# Side-chain swaps in a minibinder against a Streptomyces barrel-like protein

The target is an allene oxide cyclase barrel-like domain-containing protein from Streptomyces, and the sequence here may cover just one domain. The site lies mostly near its C-terminus, where a short helix adjoins several strands and loops.

Target sequence: MKETPVTPTRVTPRPPATFTLTGTFELTDGVVGDDAGGCKGGDGYDDIFEGTAVTVYDAAGTVVATGYLGDSTREGGTCRFSVSVGGVPTGRGFYKVEVSHRGTVQLTEAQARAGLFGASLG

Starting binder, 70 residues: QQLHAPNSAEFYAEEGKRLIARLVRENGREEAMALAREYISDFKQVPPESISDEARAAFIKVLEDWLAAQ

In silico complex, binder last:
Amino acid sequence: MKETPVTPTRVTPRPPATFTLTGTFELTDGVVGDDAGGCKGGDGYDDIFEGTAVTVYDAAGTVVATGYLGDSTREGGTCRFSVSVGGVPTGRGFYKVEVSHRGTVQLTEAQARAGLFGASLG
Amino acid sequence: QQLHAPNSAEFYAEEGKRLIARLVRENGREEAMALAREYISDFKQVPPESISDEARAAFIKVLEDWLAAQ
């Protein structure tokens, strides 16, 4: 039970330059099964599936990170996708997150860092 | 079509519990307690146009109740 620290504990750490924005996206209308045990959008929602683009904008409207809808789970009439977008820069105050081309949801940095992205469509 | 963000007390309470579980899993109990205190401070400062009073209170209460139980 011996600890031998090589460097001083975080005397001059670099602040994190980026964080991973996490949360969920839910489709509540037009849900159909996919061929892989998940779910996706049917007619009217053809753009919603595992792999659909997720775009993070800063307050100025600049794209600062991109990702994709992840694993889907069907829960009743709802298709729930995981969201995880890495490389989001810190220090931007607030962010807007867009799934596909369906418009944005706004988060403060505190909400984004806490994993509180949530959006539904349907 | 309309993209809707959740702003309910129920959503934020559930997300507060998930955040705690993640903090403990990734950092251990002692560091998770320190981080939870920082999140409480941060969420007191989230502007009212970004979070409803009910959602803010629910999130903070979940973190405070967990801290008190430690």

All structures and outcomes here come from prediction rather than measurement, so real binding may differ. Each variant is built on, and compared with, the best design so far.

## Val46Ile

Val46Ile, in the binder loop after helix 2, scores above the starting design and is carried forward. Valine only grazes target Thr108, Ala110 and Gln111, whereas isoleucine rests against all three, probably because its extra carbon closes a small gap. Elsewhere, binder Phe11 picks up target Leu116, and binder Phe59 picks up target Ala114.

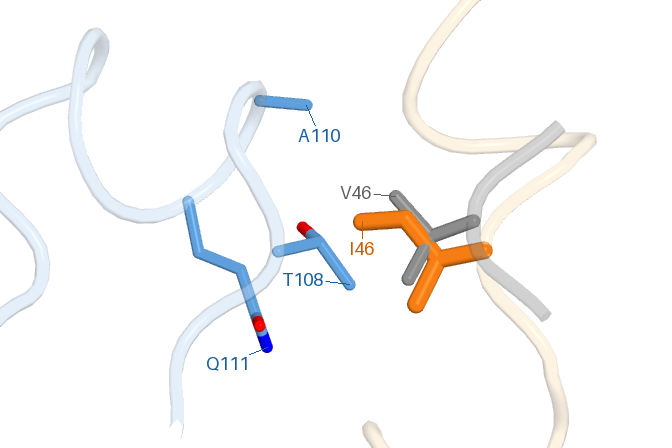
Val46Ile beside Thr108, Ala110 and Gln111, with the old side chain gray, the new one orange and target residues blue. The close-ups each come from a single predicted structure, whose polar contacts are dashed; some don't hold up in repeat predictions, and the text doesn't count them.

## Arg22Pro

Arg22Pro, in binder helix 1, is predicted to diminish binding sharply and is dropped. Arginine donates a hydrogen bond to the backbone of target Arg113, while proline makes no lasting contact. Proline also lacks the amide hydrogen that a helix relies on, so distortion may add to the cost.

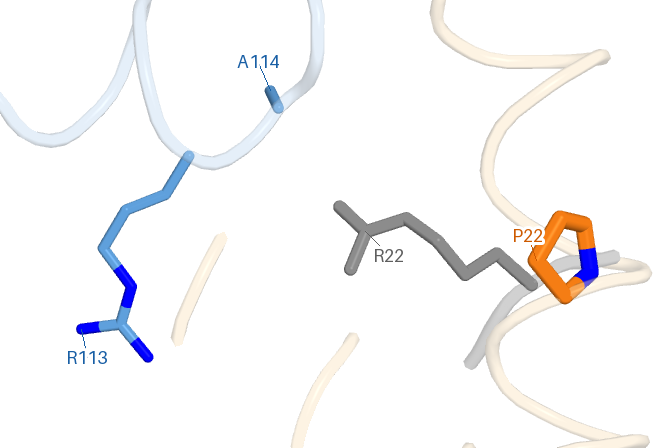
Arg22Pro with target Arg113 and Ala114.

## Asp42Tyr

Asp42Tyr, in binder helix 2, comes out far behind in the prediction. Aspartate just brushes target Ala110, and with tyrosine the binder cannot be placed reliably. There may be too little room for a ring beside the target helix. Aspartate stays.

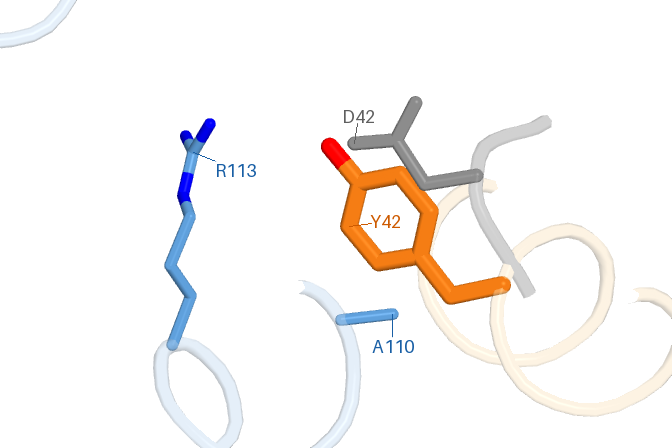
Asp42Tyr near target Ala110 and Arg113.

## Tyr12Arg

Tyr12Arg, in binder helix 1, scores far below the best design so far and is discarded. Tyrosine does two jobs, hydrogen bonding to target Gln111 and lying against target Leu116. The arginine variant has no dependable binding mode, which suggests that a flexible, charged chain is a poor substitute for a ring with a polar tip.

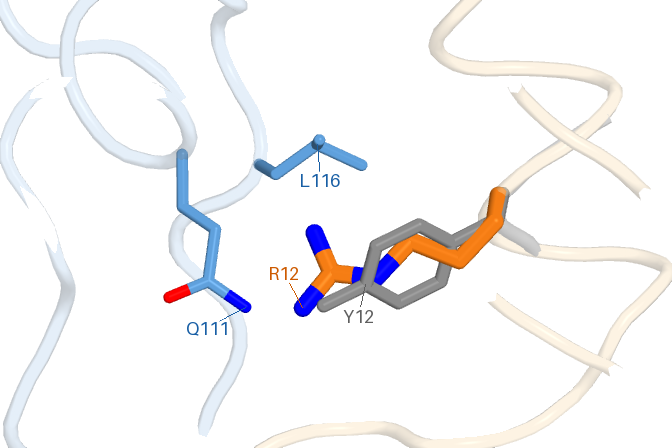
Tyr12Arg laid onto the earlier design's pose, with target Gln111 and Leu116.

## Leu3Tyr

Leu3Tyr, in the binder's N-terminal tail, leaves the prediction about level. Leucine already touches target Phe25, Arg102, Gly103, Val105 and Leu121. Tyrosine keeps these, adds target Thr104 and Ala119, and hydrogen bonds to the target backbone at Val97, Val99 and Gly103. Those bonds may only repay the cost of stripping water from the hydroxyl. Leucine is retained.

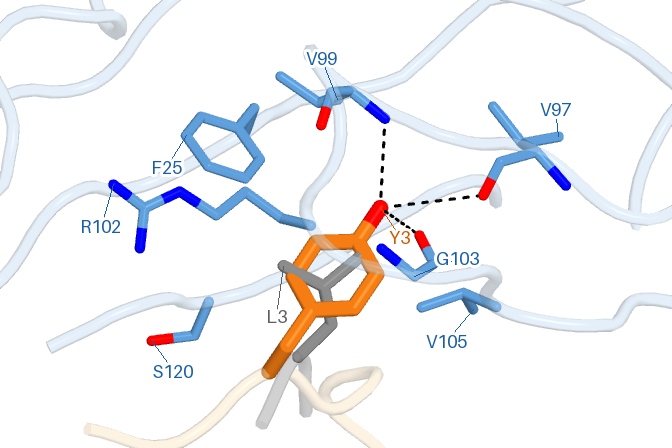
Leu3Tyr among target Phe25, Val97, Val99, Arg102, Gly103, Val105 and Ser120.

## Leu35Phe

With Leu35Phe, in binder helix 2, the design scores about the same, and the swap is not kept. Leucine touches target Pro13, away from the main site, but phenylalanine finds no consistent partner. Binder Leu3 also loses target Phe25 and Arg102. The contacts do not explain why these losses cost so little.

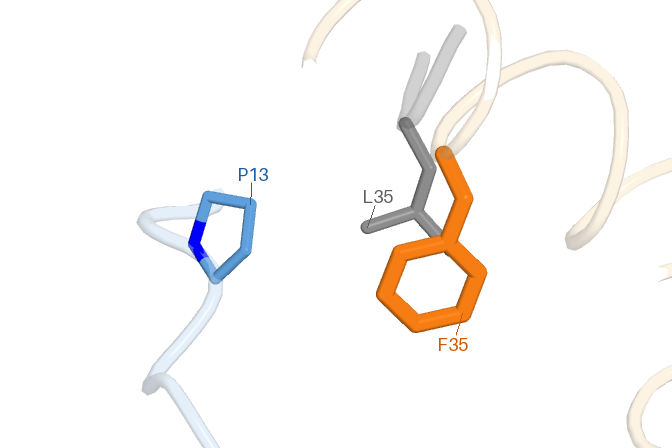
Leu35Phe with target Pro13.

## Ser50Asn

Ser50Asn, in the loop before binder helix 3, makes little predicted difference, so serine remains. The hydrogen bond to target Gln111 survives, as expected of one made through the binder's backbone. Asparagine adds a contact with target Thr108, perhaps offset by binder Phe11 leaving target Leu116 and binder Phe59 leaving target Ala114.

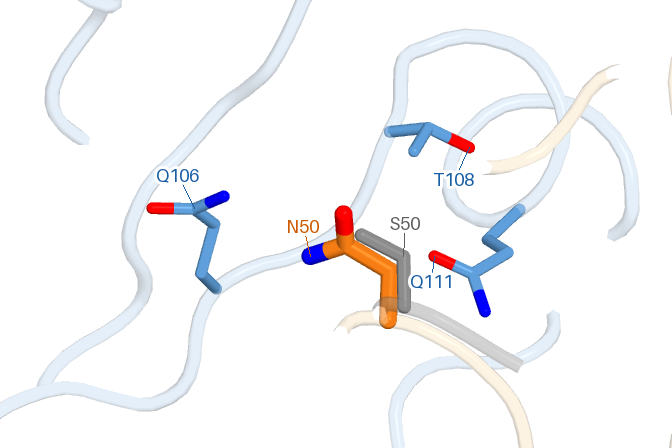
Ser50Asn near target Gln106, Thr108 and Gln111.

## Tyr39Met and Asp42Thr

Together, Tyr39Met and Asp42Thr in binder helix 2 are predicted to diminish binding greatly, and neither is kept. Tyrosine lies against target Arg113 and Ala114 and hydrogen bonds to the Arg113 backbone. Methionine, with no hydroxyl, retains only the packing against Arg113. Threonine meets target Ala110 more fully than aspartate does. The missing tyrosine is a plausible cause, but neither swap is tested alone.

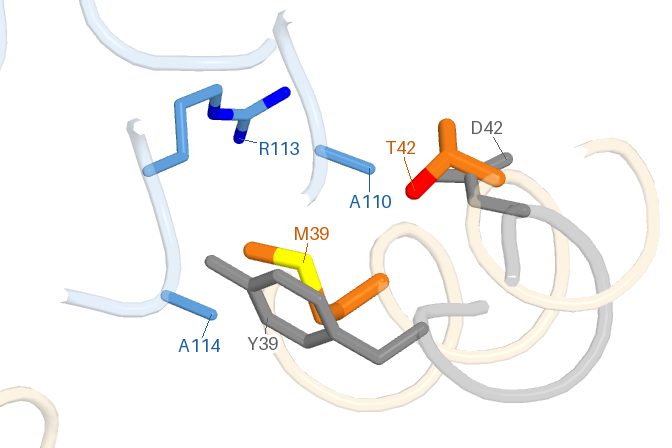
Tyr39Met and Asp42Thr with target Ala110, Arg113 and Ala114.

## Arg22Lys and Phe43Leu

Arg22Lys in binder helix 1, paired with Phe43Leu in helix 2, comes out far behind in the prediction and is set aside. Beforehand, arginine bonds to the target Arg113 backbone, and phenylalanine covers target Ala110, Gln111, Ala114 and Leu116. Afterward, the binder's placement is uncertain. Lysine preserves charge and leucine preserves hydrophobicity, so shape or reach probably matters at one or both positions.

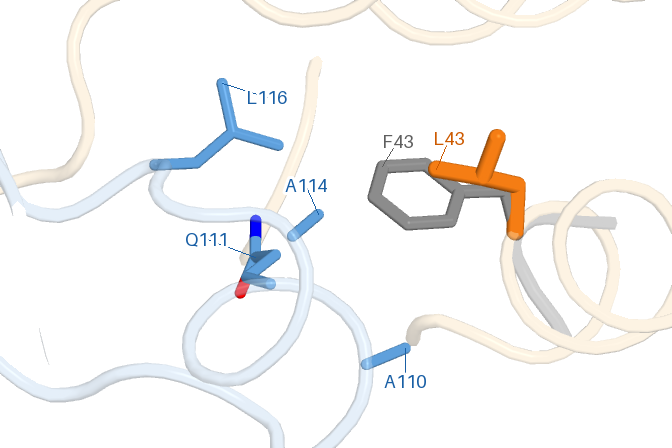
Phe43Leu laid onto the earlier design's pose, with target Ala110, Gln111, Ala114 and Leu116.

## His4Ser and Ile46Tyr

The variant with His4Ser in the binder's tail and Ile46Tyr in its loop scores far below the best design so far. Serine keeps histidine's backbone pairing with target Ser120. Tyrosine retains target Thr108 and makes a backbone hydrogen bond to target Gln111, but gives up isoleucine's packing against Ala110 and Gln111.

The binder also shifts. Its Pro6 and Pro48 gain contacts, but its Phe11 leaves target Leu116, and its Tyr12 and Tyr39 lose their hydrogen bonds to the target. The bulky ring may force this movement, though the swaps cannot be separated. Both are dropped.

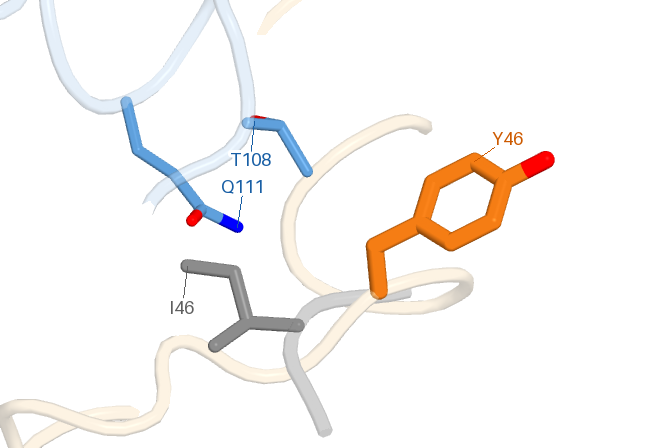
Ile46Tyr near target Thr108 and Gln111, with the old binder laid onto the new pose.

## Glu15Asp and Ala34Arg

Combining Glu15Asp in binder helix 1 with Ala34Arg in helix 2 is predicted to diminish binding severely, so neither carries over. Glutamate lies against target Leu116 and alanine skims target Pro13, whereas the variant yields no trustworthy arrangement. Aspartate favors helices less than glutamate, and arginine adds bulk and charge, so either could be responsible.

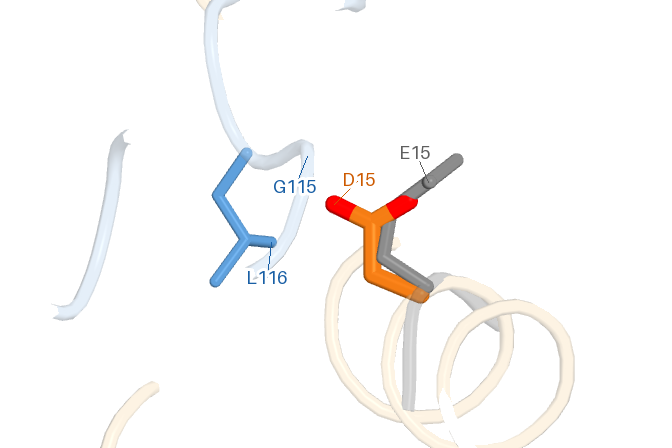
Glu15Asp laid onto the earlier design's pose, with target Gly115 and Leu116.

## Phe43Tyr

Phe43Tyr, in binder helix 2, scores far below the best design so far. Phenylalanine nestles among target Ala110, Gln111, Ala114 and Leu116, and adding one hydroxyl leaves the modelled complex uncertain. This largely nonpolar patch probably accommodates the extra polar group poorly. Phenylalanine stays.

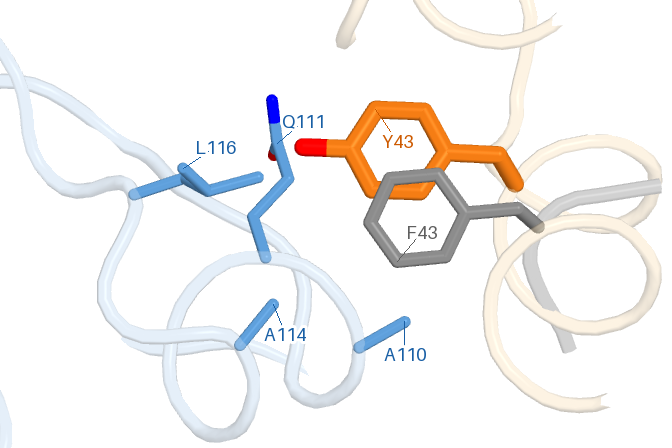
Phe43Tyr with target Ala110, Gln111, Ala114 and Leu116.

## Pro6Ile

Pro6Ile, in the binder's tail, is predicted to boost binding greatly and joins Val46Ile. Proline touches only target Gly118. Isoleucine also reaches target Glu26, Ala119 and Ser120, and forms a backbone-to-backbone hydrogen bond with Gly118.

Replacing proline frees an amide hydrogen, and beta-branched residues favor extended chains, so the tail likely pairs better with the target strand. Binder Phe11 also gains target Phe117 and Gly118, although binder Leu3 loses target Leu121.

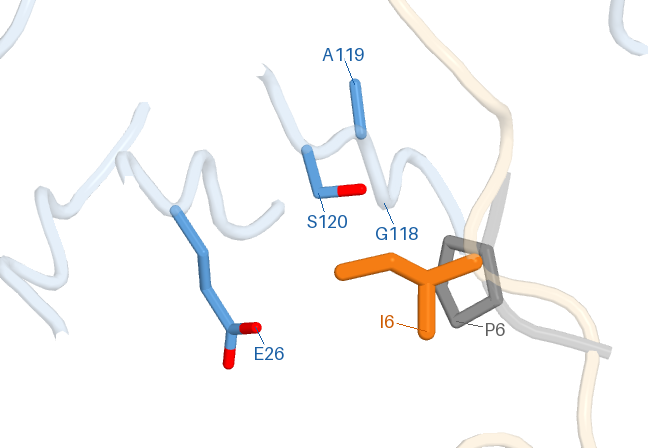
Pro6Ile alongside target Glu26, Gly118, Ala119 and Ser120.

## Arg25Lys

Arg25Lys, in binder helix 1, comes out about even in the prediction and is not adopted. Neither residue engages the target consistently, and both are positive and comfortable in helices, which probably explains the tie.

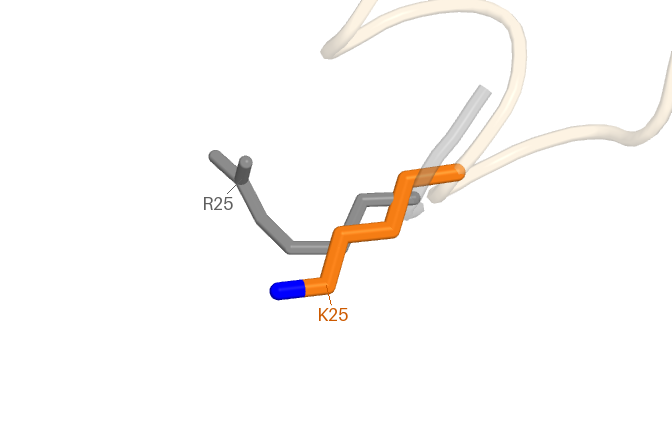
Arg25Lys, with no target residue close enough to draw.

## Phe43Leu and Ile46Gly

Phe43Leu with Ile46Gly, in binder helix 2 and the following loop, scores below the best design so far and is discarded. Leucine holds target Ala110 and Gln111 but misses Ala114 and Leu116. Glycine, lacking a side chain, gives up isoleucine's contacts with target Ala110 and Gln111.

Binder Phe11 trades target Leu116 and Phe117 for Thr24 and Glu26, while binder Tyr12 moves its hydrogen bond from target Gln111 to the Gly118 backbone. Thinner coverage of the target helix may explain the decline.

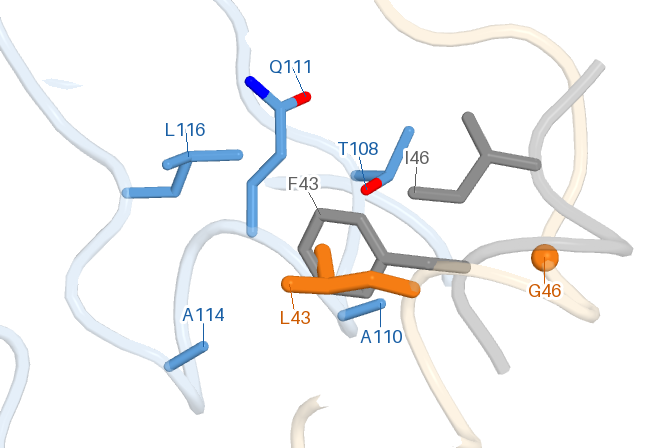
Phe43Leu and Ile46Gly with target Thr108, Ala110, Gln111, Ala114 and Leu116.

## Leu19Gly and Phe43Tyr

Leu19Gly in binder helix 1 and Phe43Tyr in helix 2 together come out far behind in the prediction, and neither is kept. Here tyrosine keeps all of phenylalanine's neighbors, while glycine loses leucine's contact with target Ala114. Binder Arg22 also loses its hydrogen bond, and binder Phe11 and Ile46 lose some packing. Glycine may loosen the helix, but Phe43Tyr fares badly alone in an earlier design, so glycine's share is unclear.

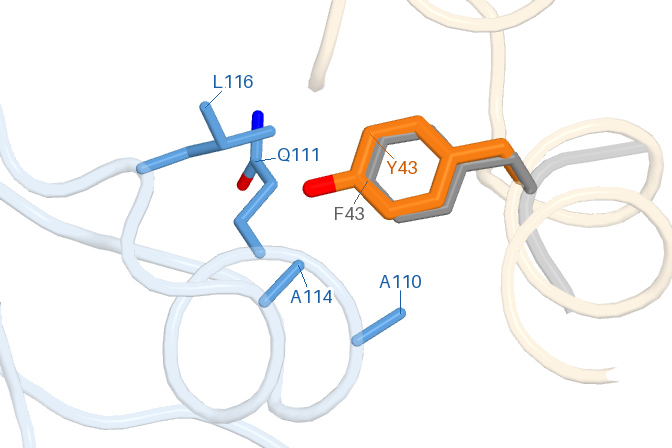
Phe43Tyr beside target Ala110, Gln111, Ala114 and Leu116.

## Glu15Gly and Ser50Leu

Glu15Gly in binder helix 1 and Ser50Leu in the loop together come out ahead in the prediction, and both are kept. Where glutamate rests on target Leu116, glycine only skims it and Ala114. Leucine preserves the backbone hydrogen bond to target Gln111 and reaches target Phe94 and Gln106.

Nearby, binder Asp42 settles against target Ala110, and binder Ile46 trades Ala110 for Thr108. Binder Tyr39 loses its hydrogen bond, and binder Phe59 leaves target Ala114. Leucine's new nonpolar contact could account for the gain, but neither swap is isolated.

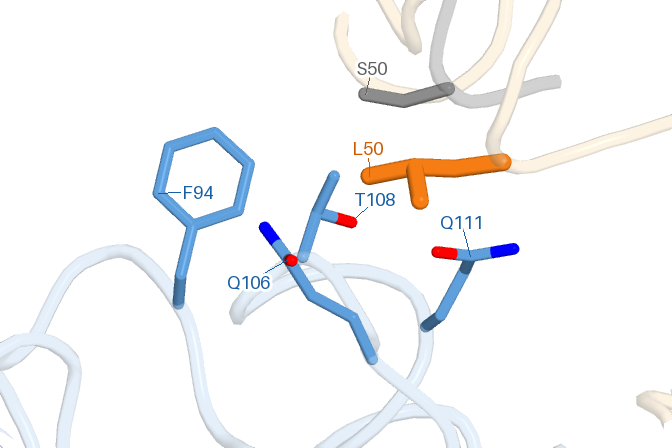
Ser50Leu with target Phe94, Gln106, Thr108 and Gln111.

## Val46Ile, Pro6Ile, Glu15Gly and Ser50Leu

The best design overall carries these four swaps. It scores far above the start, and its interface is predicted with confidence.

Final sequence: QQLHAINSAEFYAEGGKRLIARLVRENGREEAMALAREYISDFKQIPPELISDEARAAFIKVLEDWLAAQ

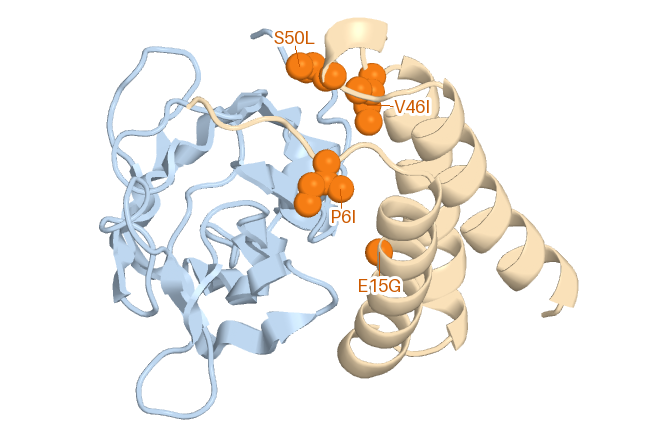
The whole final complex, with the target pale blue, the binder pale orange and side chains that differ from the start as orange spheres.

## What this target wants from a binder

The predictions favor an extended binder tail, with Leu3 (or tyrosine) near target Phe25 and Val105, and the backbones of His4 and Ile6 paired with target Ser120 and Gly118. At binder position 6, they prefer a branched, nonpolar residue with a free amide to proline.

Around the target helix and Leu116, they favor phenylalanine at binder position 43, tyrosine at 12, arginine at 22 and, less certainly, tyrosine at 39 and leucine at 19. The binder loop does best with medium-sized aliphatic side chains: Ile46, and Leu50 when accompanied by Gly15 in helix 1.

In the binder, the predictions argue against proline at 22, arginine at 12, and tyrosine at 42 or 43. Paired swaps also suggest avoiding leucine at 43 and either glycine or tyrosine at 46.